# A helical hairpin on a bacterial DUF2383 protein

A tryptophan sits in the middle of this site on a bacterial DUF2383 domain-containing protein, with charged side chains on one flank and small aliphatic ones on the other. The starting 68-residue minibinder laid two helices across this surface. None of the binders was made or assayed, so all structures and outcomes here are predictions.

Target sequence: MTDAHLTVAHFLQSQAEAILTESREAIGRAHLANYERIGHEQTWQRLQSLFDLVRQCIHDRNLTPMRSQARMIAGERFAAGFDLGEVQTAFNVLEEAIWTRLIKEMPPAQLAEALALVSTVLGAGKDMLARTYVNLASRAHLPSLNVPELFAGTEG

Starting binder: SFLEAYRAELQSRLDEKREILVILKAVYKENKDDLSPKERAAYENYIDVLEDQIADLKRQIAEVDALL

Computed backbone of the complex, before any changes:
């Protein structure tokens, strides 16, 4: 009753299969021409892991696990050459699936707080993704560290 | 480019928050008389947060556009 974060966490668990199915379908629609060989199974596992993390952060009222995971994902994807928009697709798709379900199924008395909790957790993740990308891009242009020039062959 | 991808993400966030704000205001208007003071405050506080976030996203998009 006064534990909205527990109510929302339990709601998300009760809707997990529906939310994840809708999210996977949305990724498929968004990437129709870009339907990748990385596969539906990897996409599902990434969505499920992110969804479980959202539930955990809401249940525990703790954003640290989301921020830590987002920083790690950003580092890996930046190194692999993915742009920020590609990396954030799973977050955006999952957030839309969740708030669509909340609007449809959550009683009005609880809706505003439920939306606020979900938006806060996923927003923290997306903010950390973007912040990490900016930091990595800035460090790649630091004049005091130029690894390619160290191997430019001036010593032959 | 990174800036173009970042702008697209900011625009996507802006569109989403605008949509949520419209829906949240409509649900609040429809149900306000049936909500407790605490529940009304949750709506009013989150509406305020959304409006602030929308304004901030607009500023960020303008800053990115100036760099493009």
């Amino acid at each position: 009753m006064t534990d909205a974060h527990l109510t929302v966490a339990h709601f998300l668990q009760s809707q997990a299969e529906a939310i994840l199915t809708e999210s996977r379908e949305a990724i498929g629609r968004a990437h129709l021409a870009n339907y990748e060989r990385i596969g539906h199974e990897q996409t599902w596992q990434r969505l499920q892991s992110l969804f479980d993390l959202v539930r955990q952060c809401i249940h525990d009222r703790n954003l640290t696990p989301m921020r830590s995971q987002a920083r790690m994902i950003a580092g890996e994807r930046f190194a692999a050459g993915f742009d920020l928009g590609e990396v954030q697709t799973a977050f955006n798709v999952l957030e839309e699936a969740i708030w669509t379900r909340l609007i449809k199924e959550m009683p009005p008395a609880q809706l505003a707080e439920a939306l606020a909790l979900v938006s806060t957790v996923l927003g923290a993740g997306k903010d950390m993704l973007a912040r990490t990308y900016v930091n990595l891009a800035s460090r790649a242009h630091l004049p005091s560290l130029n690894v390619p020039e160290l191997f430019a062959g001036t010593e032959g | 480019s990174f800036l173009e991808a970042y702008r697209a993400e900011l625009q996507s966030r802006l569109d989403e928050k605008r949509e949520i704000l419209v829906i949240l205001k409509a649900v609040y208007k429809e149900n306000k008389d049936d909500l407790s003071p605490k529940e009304r405050a949750a709506y009013e506080n989150y509406i305020d947060v959304l409006e602030d976030q929308i304004a901030d996203l607009k500023r960020q998009i303008a800053e990115v556009d100036a760099l493009l």

Each step made substitutions in the baseline, the best binder so far, and was compared with it.

## The central tryptophan and its flanks

E19R/A42T scored below the starting design. Arg19 rested on the target's Trp99 as the glutamate had, and the bulkier Thr42 reached the target's Ala112 and Glu113. The binder's Glu16, however, lost its hydrogen bond to Trp99, which may have outweighed the added packing.

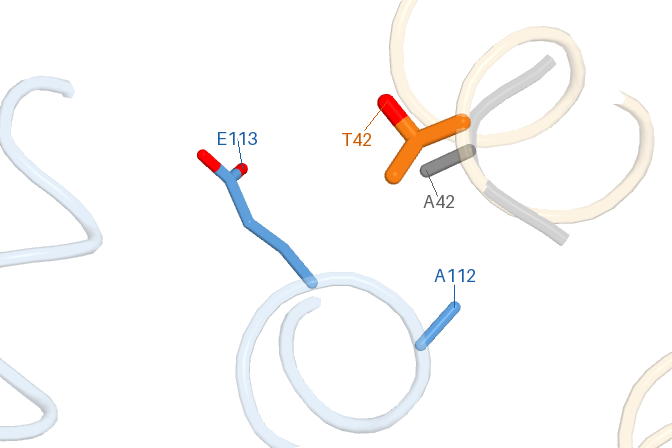
A42T beside target Ala112 and Glu113, with the old side chain gray, the new one orange and target residues blue. Each close-up shows one of several predicted models, with close polar atoms joined by dashes; the text counts only contacts that most of the models share.

R13I/I23V/E39W scored far below the baseline and left no reliable binding mode. Arg13 had formed a salt bridge with the target's Asp127 and a hydrogen bond to its Lys126 backbone, neither possible for an isoleucine side chain. Ile23 and Glu39 had lain against the target's Ile103 and Ala109, so any of the three changes could have been responsible.

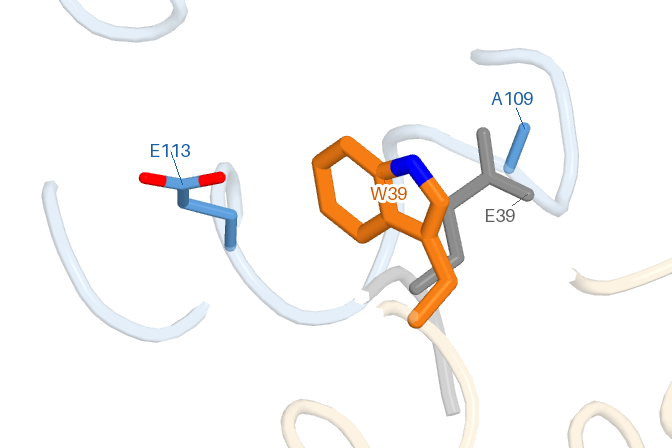
E39W near target Ala109 and Glu113, overlaid on the baseline pose.

With A5N/Q53D, the binder scored above the baseline, and both substitutions were carried forward. Ala5 had made no lasting contact, whereas Asn5 hydrogen-bonded to the target's Asp83, a natural partner for an amide. Position 53 stayed unengaged, while the binder's Tyr46 gained packing against the target's Ser119. The new hydrogen bond was a plausible cause, though it was not isolated.

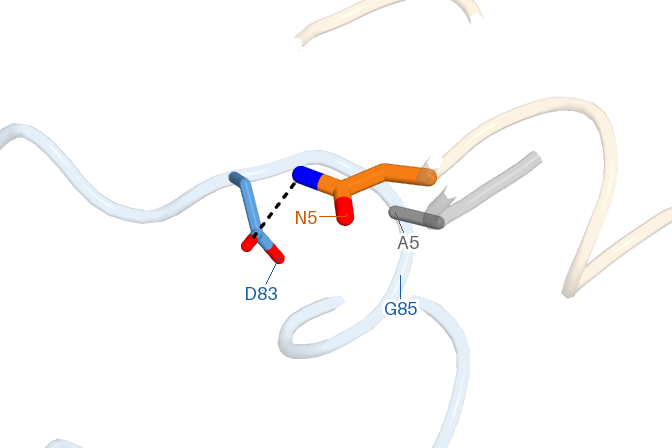
A5N with target Asp83 and Gly85.

## Glu16 and the second helix

E16H/Y46W/D56G scored far below the new baseline, with no dependable placement. Glu16 had hydrogen-bonded to the target's Trp99, and Tyr46 had fitted against its Leu115, Ala116 and Ser119. An indole may have been too large there, and glycine could have weakened the binder's second helix.

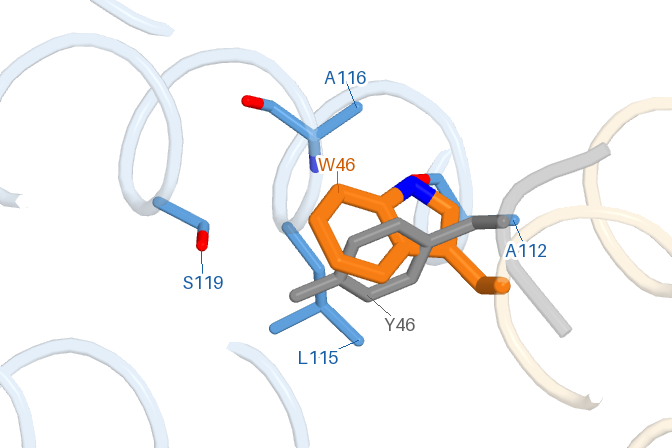
Y46W with target Ala112, Leu115, Ala116 and Ser119.

E16R/Q60P also scored far below the baseline. Arg16 gave up the target's Trp99 for a salt bridge with its Glu96, and the binder shifted. Gln60 had only grazed the target, but proline lacks the backbone NH that a helix needs and may have distorted the fold.

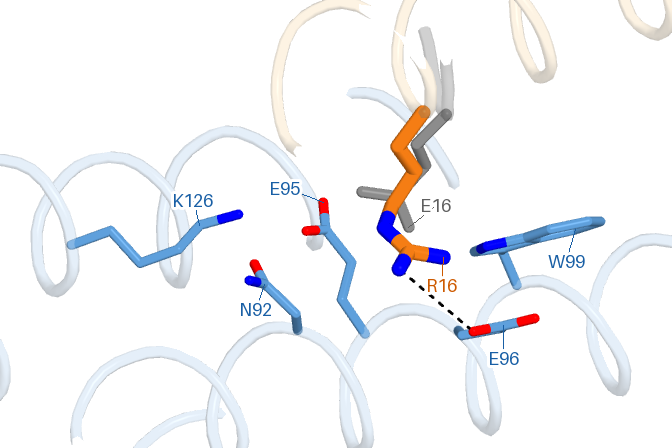
E16R among target Asn92, Glu95, Glu96, Trp99 and Lys126.

Y43F/Y46F/D53Q produced a design that scored far below the baseline and could not be docked with confidence. Two hydroxyls disappeared together: that of Tyr43 had bonded to the target's Pro108 backbone, and that of Tyr46 to its Ser119. Position 53 had no steady partner, so suspicion fell on the tyrosines without distinguishing between them.

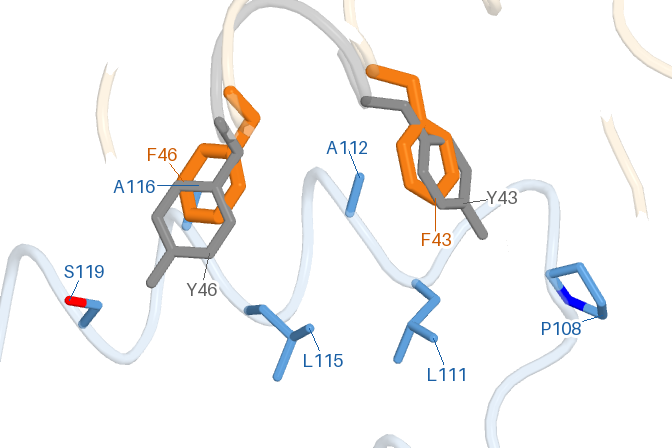
Y43F/Y46F near target Pro108, Ala112, Leu115 and Ser119, overlaid on the baseline pose.

## The turn between the helices

L24M/L35Y scored far below the baseline, and its position on the target was uncertain. Leu24 had covered the target's Ala112, and Leu35, in the binder's loop, its Ala109. Such small residues let a partner approach closely, perhaps leaving little room for a longer chain or an aromatic ring.

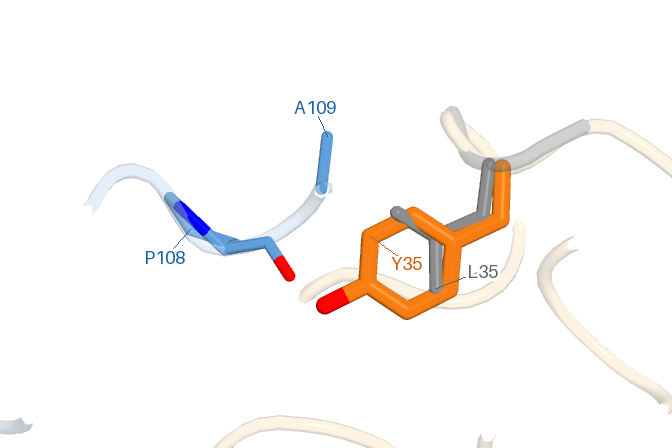
L35Y near target Pro108 and Ala109, overlaid on the baseline pose.

The pair E39K/Q60L likewise scored far below the baseline, without a trustworthy pose. Glu39 had rested on the target's Ala109, while Gln60 had brushed its Leu150, Phe151 and Thr154. The charge reversal may have mattered, but these modest contacts did not explain so large a drop.

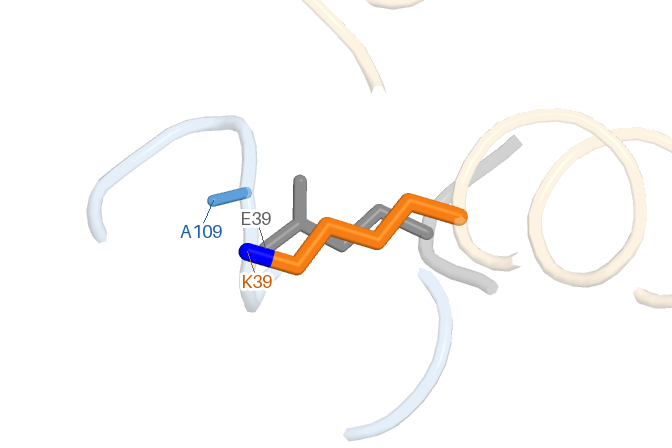
E39K beside target Ala109, overlaid on the baseline pose.

## Along the first helix

Y6W/E9R/D53E scored below the baseline. Trp6 lay on the target's Leu84, where Tyr6 had met its Phe151. Arg9 abandoned the target's Gln88 and Asn92 for a salt bridge to Asp83 and a hydrogen bond to the Gly85 backbone, and Glu53 just reached Ser119. The binder moved and its Glu16 stopped packing against Trp99, suggesting that peripheral gains came at the center's expense.

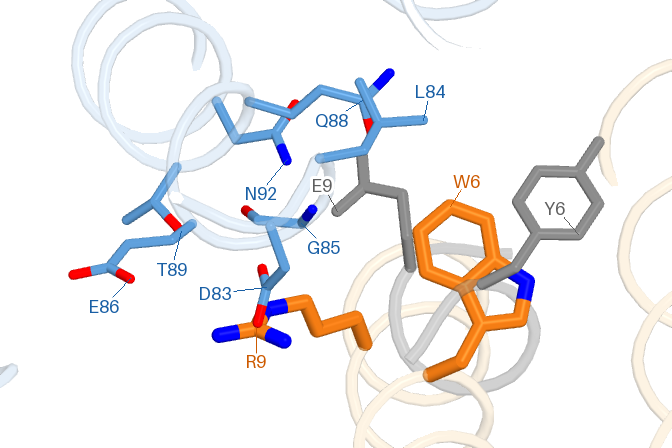
Y6W/E9R with target Asp83, Leu84, Gly85, Gln88 and Asn92.

After F2I/L3Y, the design scored far below the baseline. Phe2 had lightly touched the target's Val134 and Val147, and Leu3 its Leu145; neither replacement held a contact. Farther along, the binder's Glu16 traded packing on the target's Trp99 for Glu95 and a salt bridge to Lys126, Ile23 reached Trp99, and Tyr46 lost packing on Ser119. The light terminal contacts may have helped seat the whole helix.

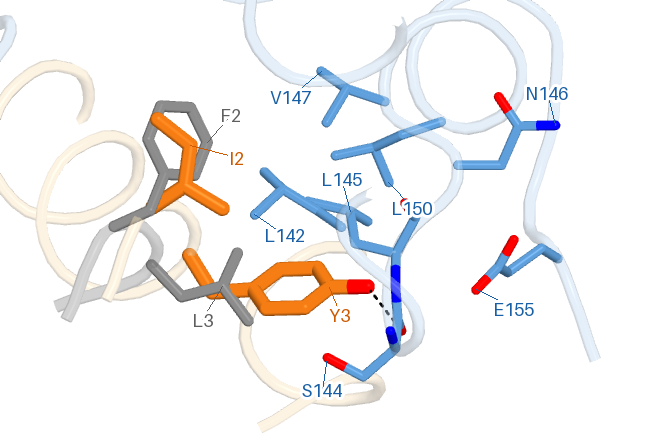
F2I/L3Y near target Leu142, Leu145, Val147 and Leu150.

Y6N/E16P scored below the baseline. Asn6 lost the aromatic contact with the target's Phe151, and Pro16 met its Glu96 instead of Trp99. The pose shifted, with the binder's Leu24 sliding from the target's Ala112 to Leu111 in place of Val27. Both the missing ring and a mid-helix proline were plausible liabilities.

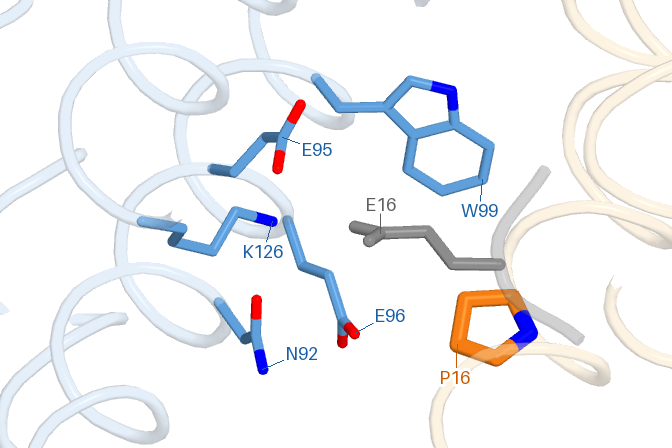
E16P among target Asn92, Glu95, Glu96, Trp99 and Lys126.

R13N/I23R/N31R scored about level with the baseline and was not kept. Asn13 replaced a close approach of like charges with a hydrogen bond to the target's Lys126. Arg23 preserved the contact with the target's Ile103 and added Trp99, and Arg31 stayed on Pro108, as arginine's long hydrocarbon stem allows. The binder's Asn5 and Glu9 gained packing while Leu35 lost it, so the effects may have canceled.

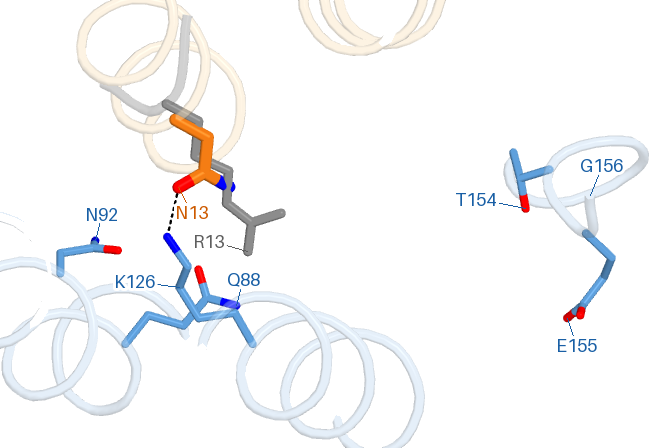
R13N with target Gln88, Asn92 and Lys126.

## The ends of the interface and position 46

E9A/S12A/Y46F scored far above the baseline and replaced it. Glu9 had hydrogen-bonded to the target's Asn92; the smaller Ala9 nestled against Leu84 and bonded to Gln88 through its backbone. Ala12 lightly met the target's Gln88 and Asn92, and Phe46 retained the tyrosine's packing without its hydrogen bond. The binder's Phe2 gained the target's Tyr133 and Ala137, although Glu16 lost its bond to Trp99 and Glu19 its packing there. Two small, helix-favoring alanines may have let the first helix settle closer, but no substitution was tested alone.

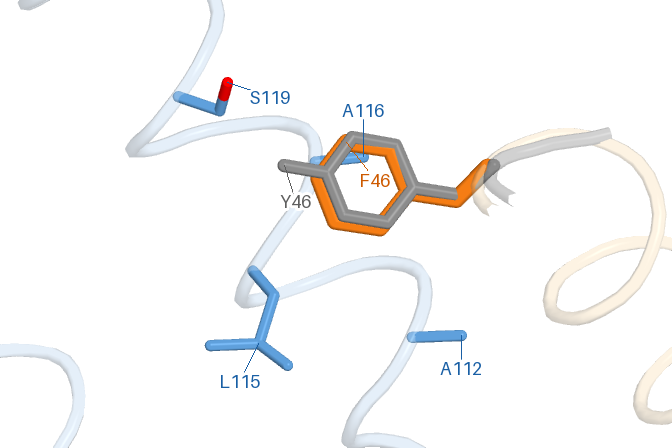
Y46F with target Ala112, Leu115, Ala116 and Ser119.

L3F/N31H/L67M scored much the same as this baseline, which stood. Phe3 lost a faint contact with the target's Leu145, His31 took over the packing on its Pro108, and position 67 remained unengaged. These peripheral positions appeared tolerant.

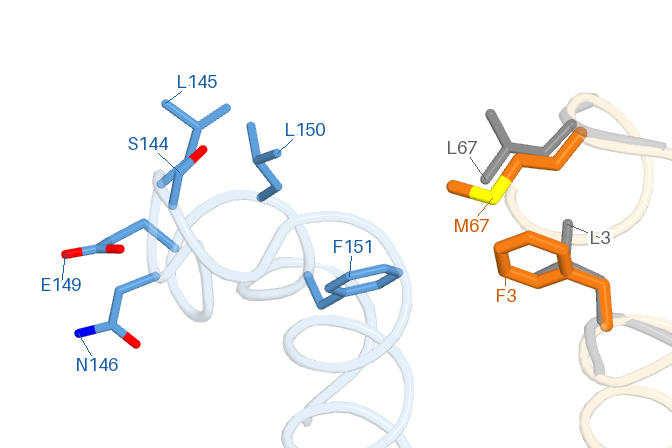
L3F/L67M near target Leu145, Leu150 and Phe151.

E39N/A42K/F46W scored far below the baseline. The binder was repositioned: Trp46 left the target's Leu115, Ala116 and Ser119 for Phe78, Leu84, Tyr133 and Ala137. Asn39 lost the target's Ala109, Lys42 left its Glu113, and the binder's Leu24 and Leu35 lost their alanine partners. Larger side chains at 42 and 46 probably did not fit the original site.

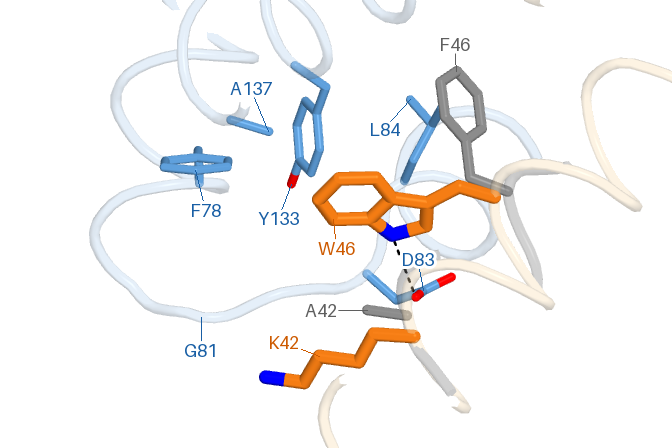
A42K/F46W near target Phe78, Gly81, Leu84, Tyr133 and Ala137, with the baseline binder overlaid on the new pose.

E16M/F46Y scored on a par with the baseline and was not adopted. Met16 packed against the target's Asn92, Glu95, Glu96 and Trp99, shedding both the glutamate's repulsion from the two acids and its salt bridge to Lys126. Tyr46 regained the hydrogen bond to the target's Ser119. Unless the changes offset each other, that hydroxyl mattered little.

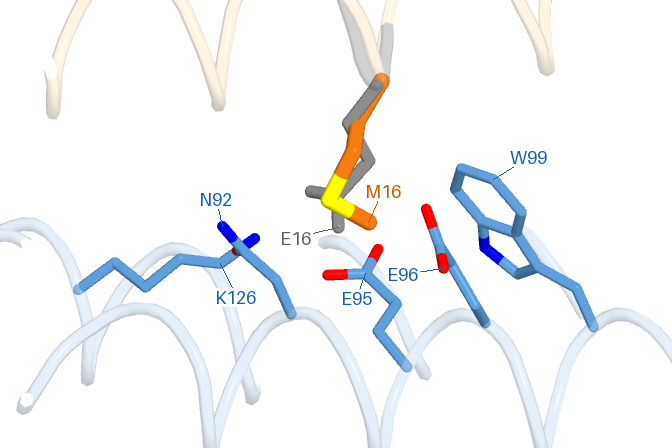
E16M among target Asn92, Glu95, Glu96, Trp99 and Lys126.

## The whole interface

The best design carried A5N/E9A/S12A/Y46F/Q53D. It scored far above the start, and its interface was predicted with confidence.

Final binder: SFLENYRAALQARLDEKREILVILKAVYKENKDDLSPKERAAYENFIDVLEDDIADLKRQIAEVDALL

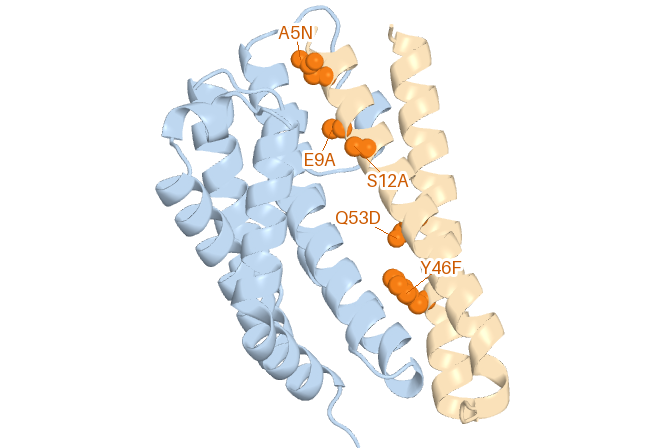
The final complex, with the target pale blue, the binder pale orange and side chains differing from the start as orange spheres.

At the binder's N-terminal end, the predictions favored aromatic Phe2 and Tyr6 against the target's hydrophobic patch around Val134, Asn5 beside its Asp83, and small residues at 9 and 12 near its Gln88. In the center, the binder's Ile20 and Ile23 covered the target's Trp99 and Ile103, and Arg13 paired with its Asp127. Position 16 accepted glutamate or methionine, both able to lie against Trp99.

Toward the turn, the favored binder kept Leu24, Val27, Leu35 and Glu39 against the target's Ala109, Leu111 and Ala112, a small Ala42, and Tyr43 bonded to the target's Pro108 backbone. Position 46 suited a single ring, phenylalanine or tyrosine. Although always tested alongside other changes, the features to avoid were tryptophan at 46, replacements for Glu39, proline or glycine within the helices, and new salt bridges that drew the binder off Trp99.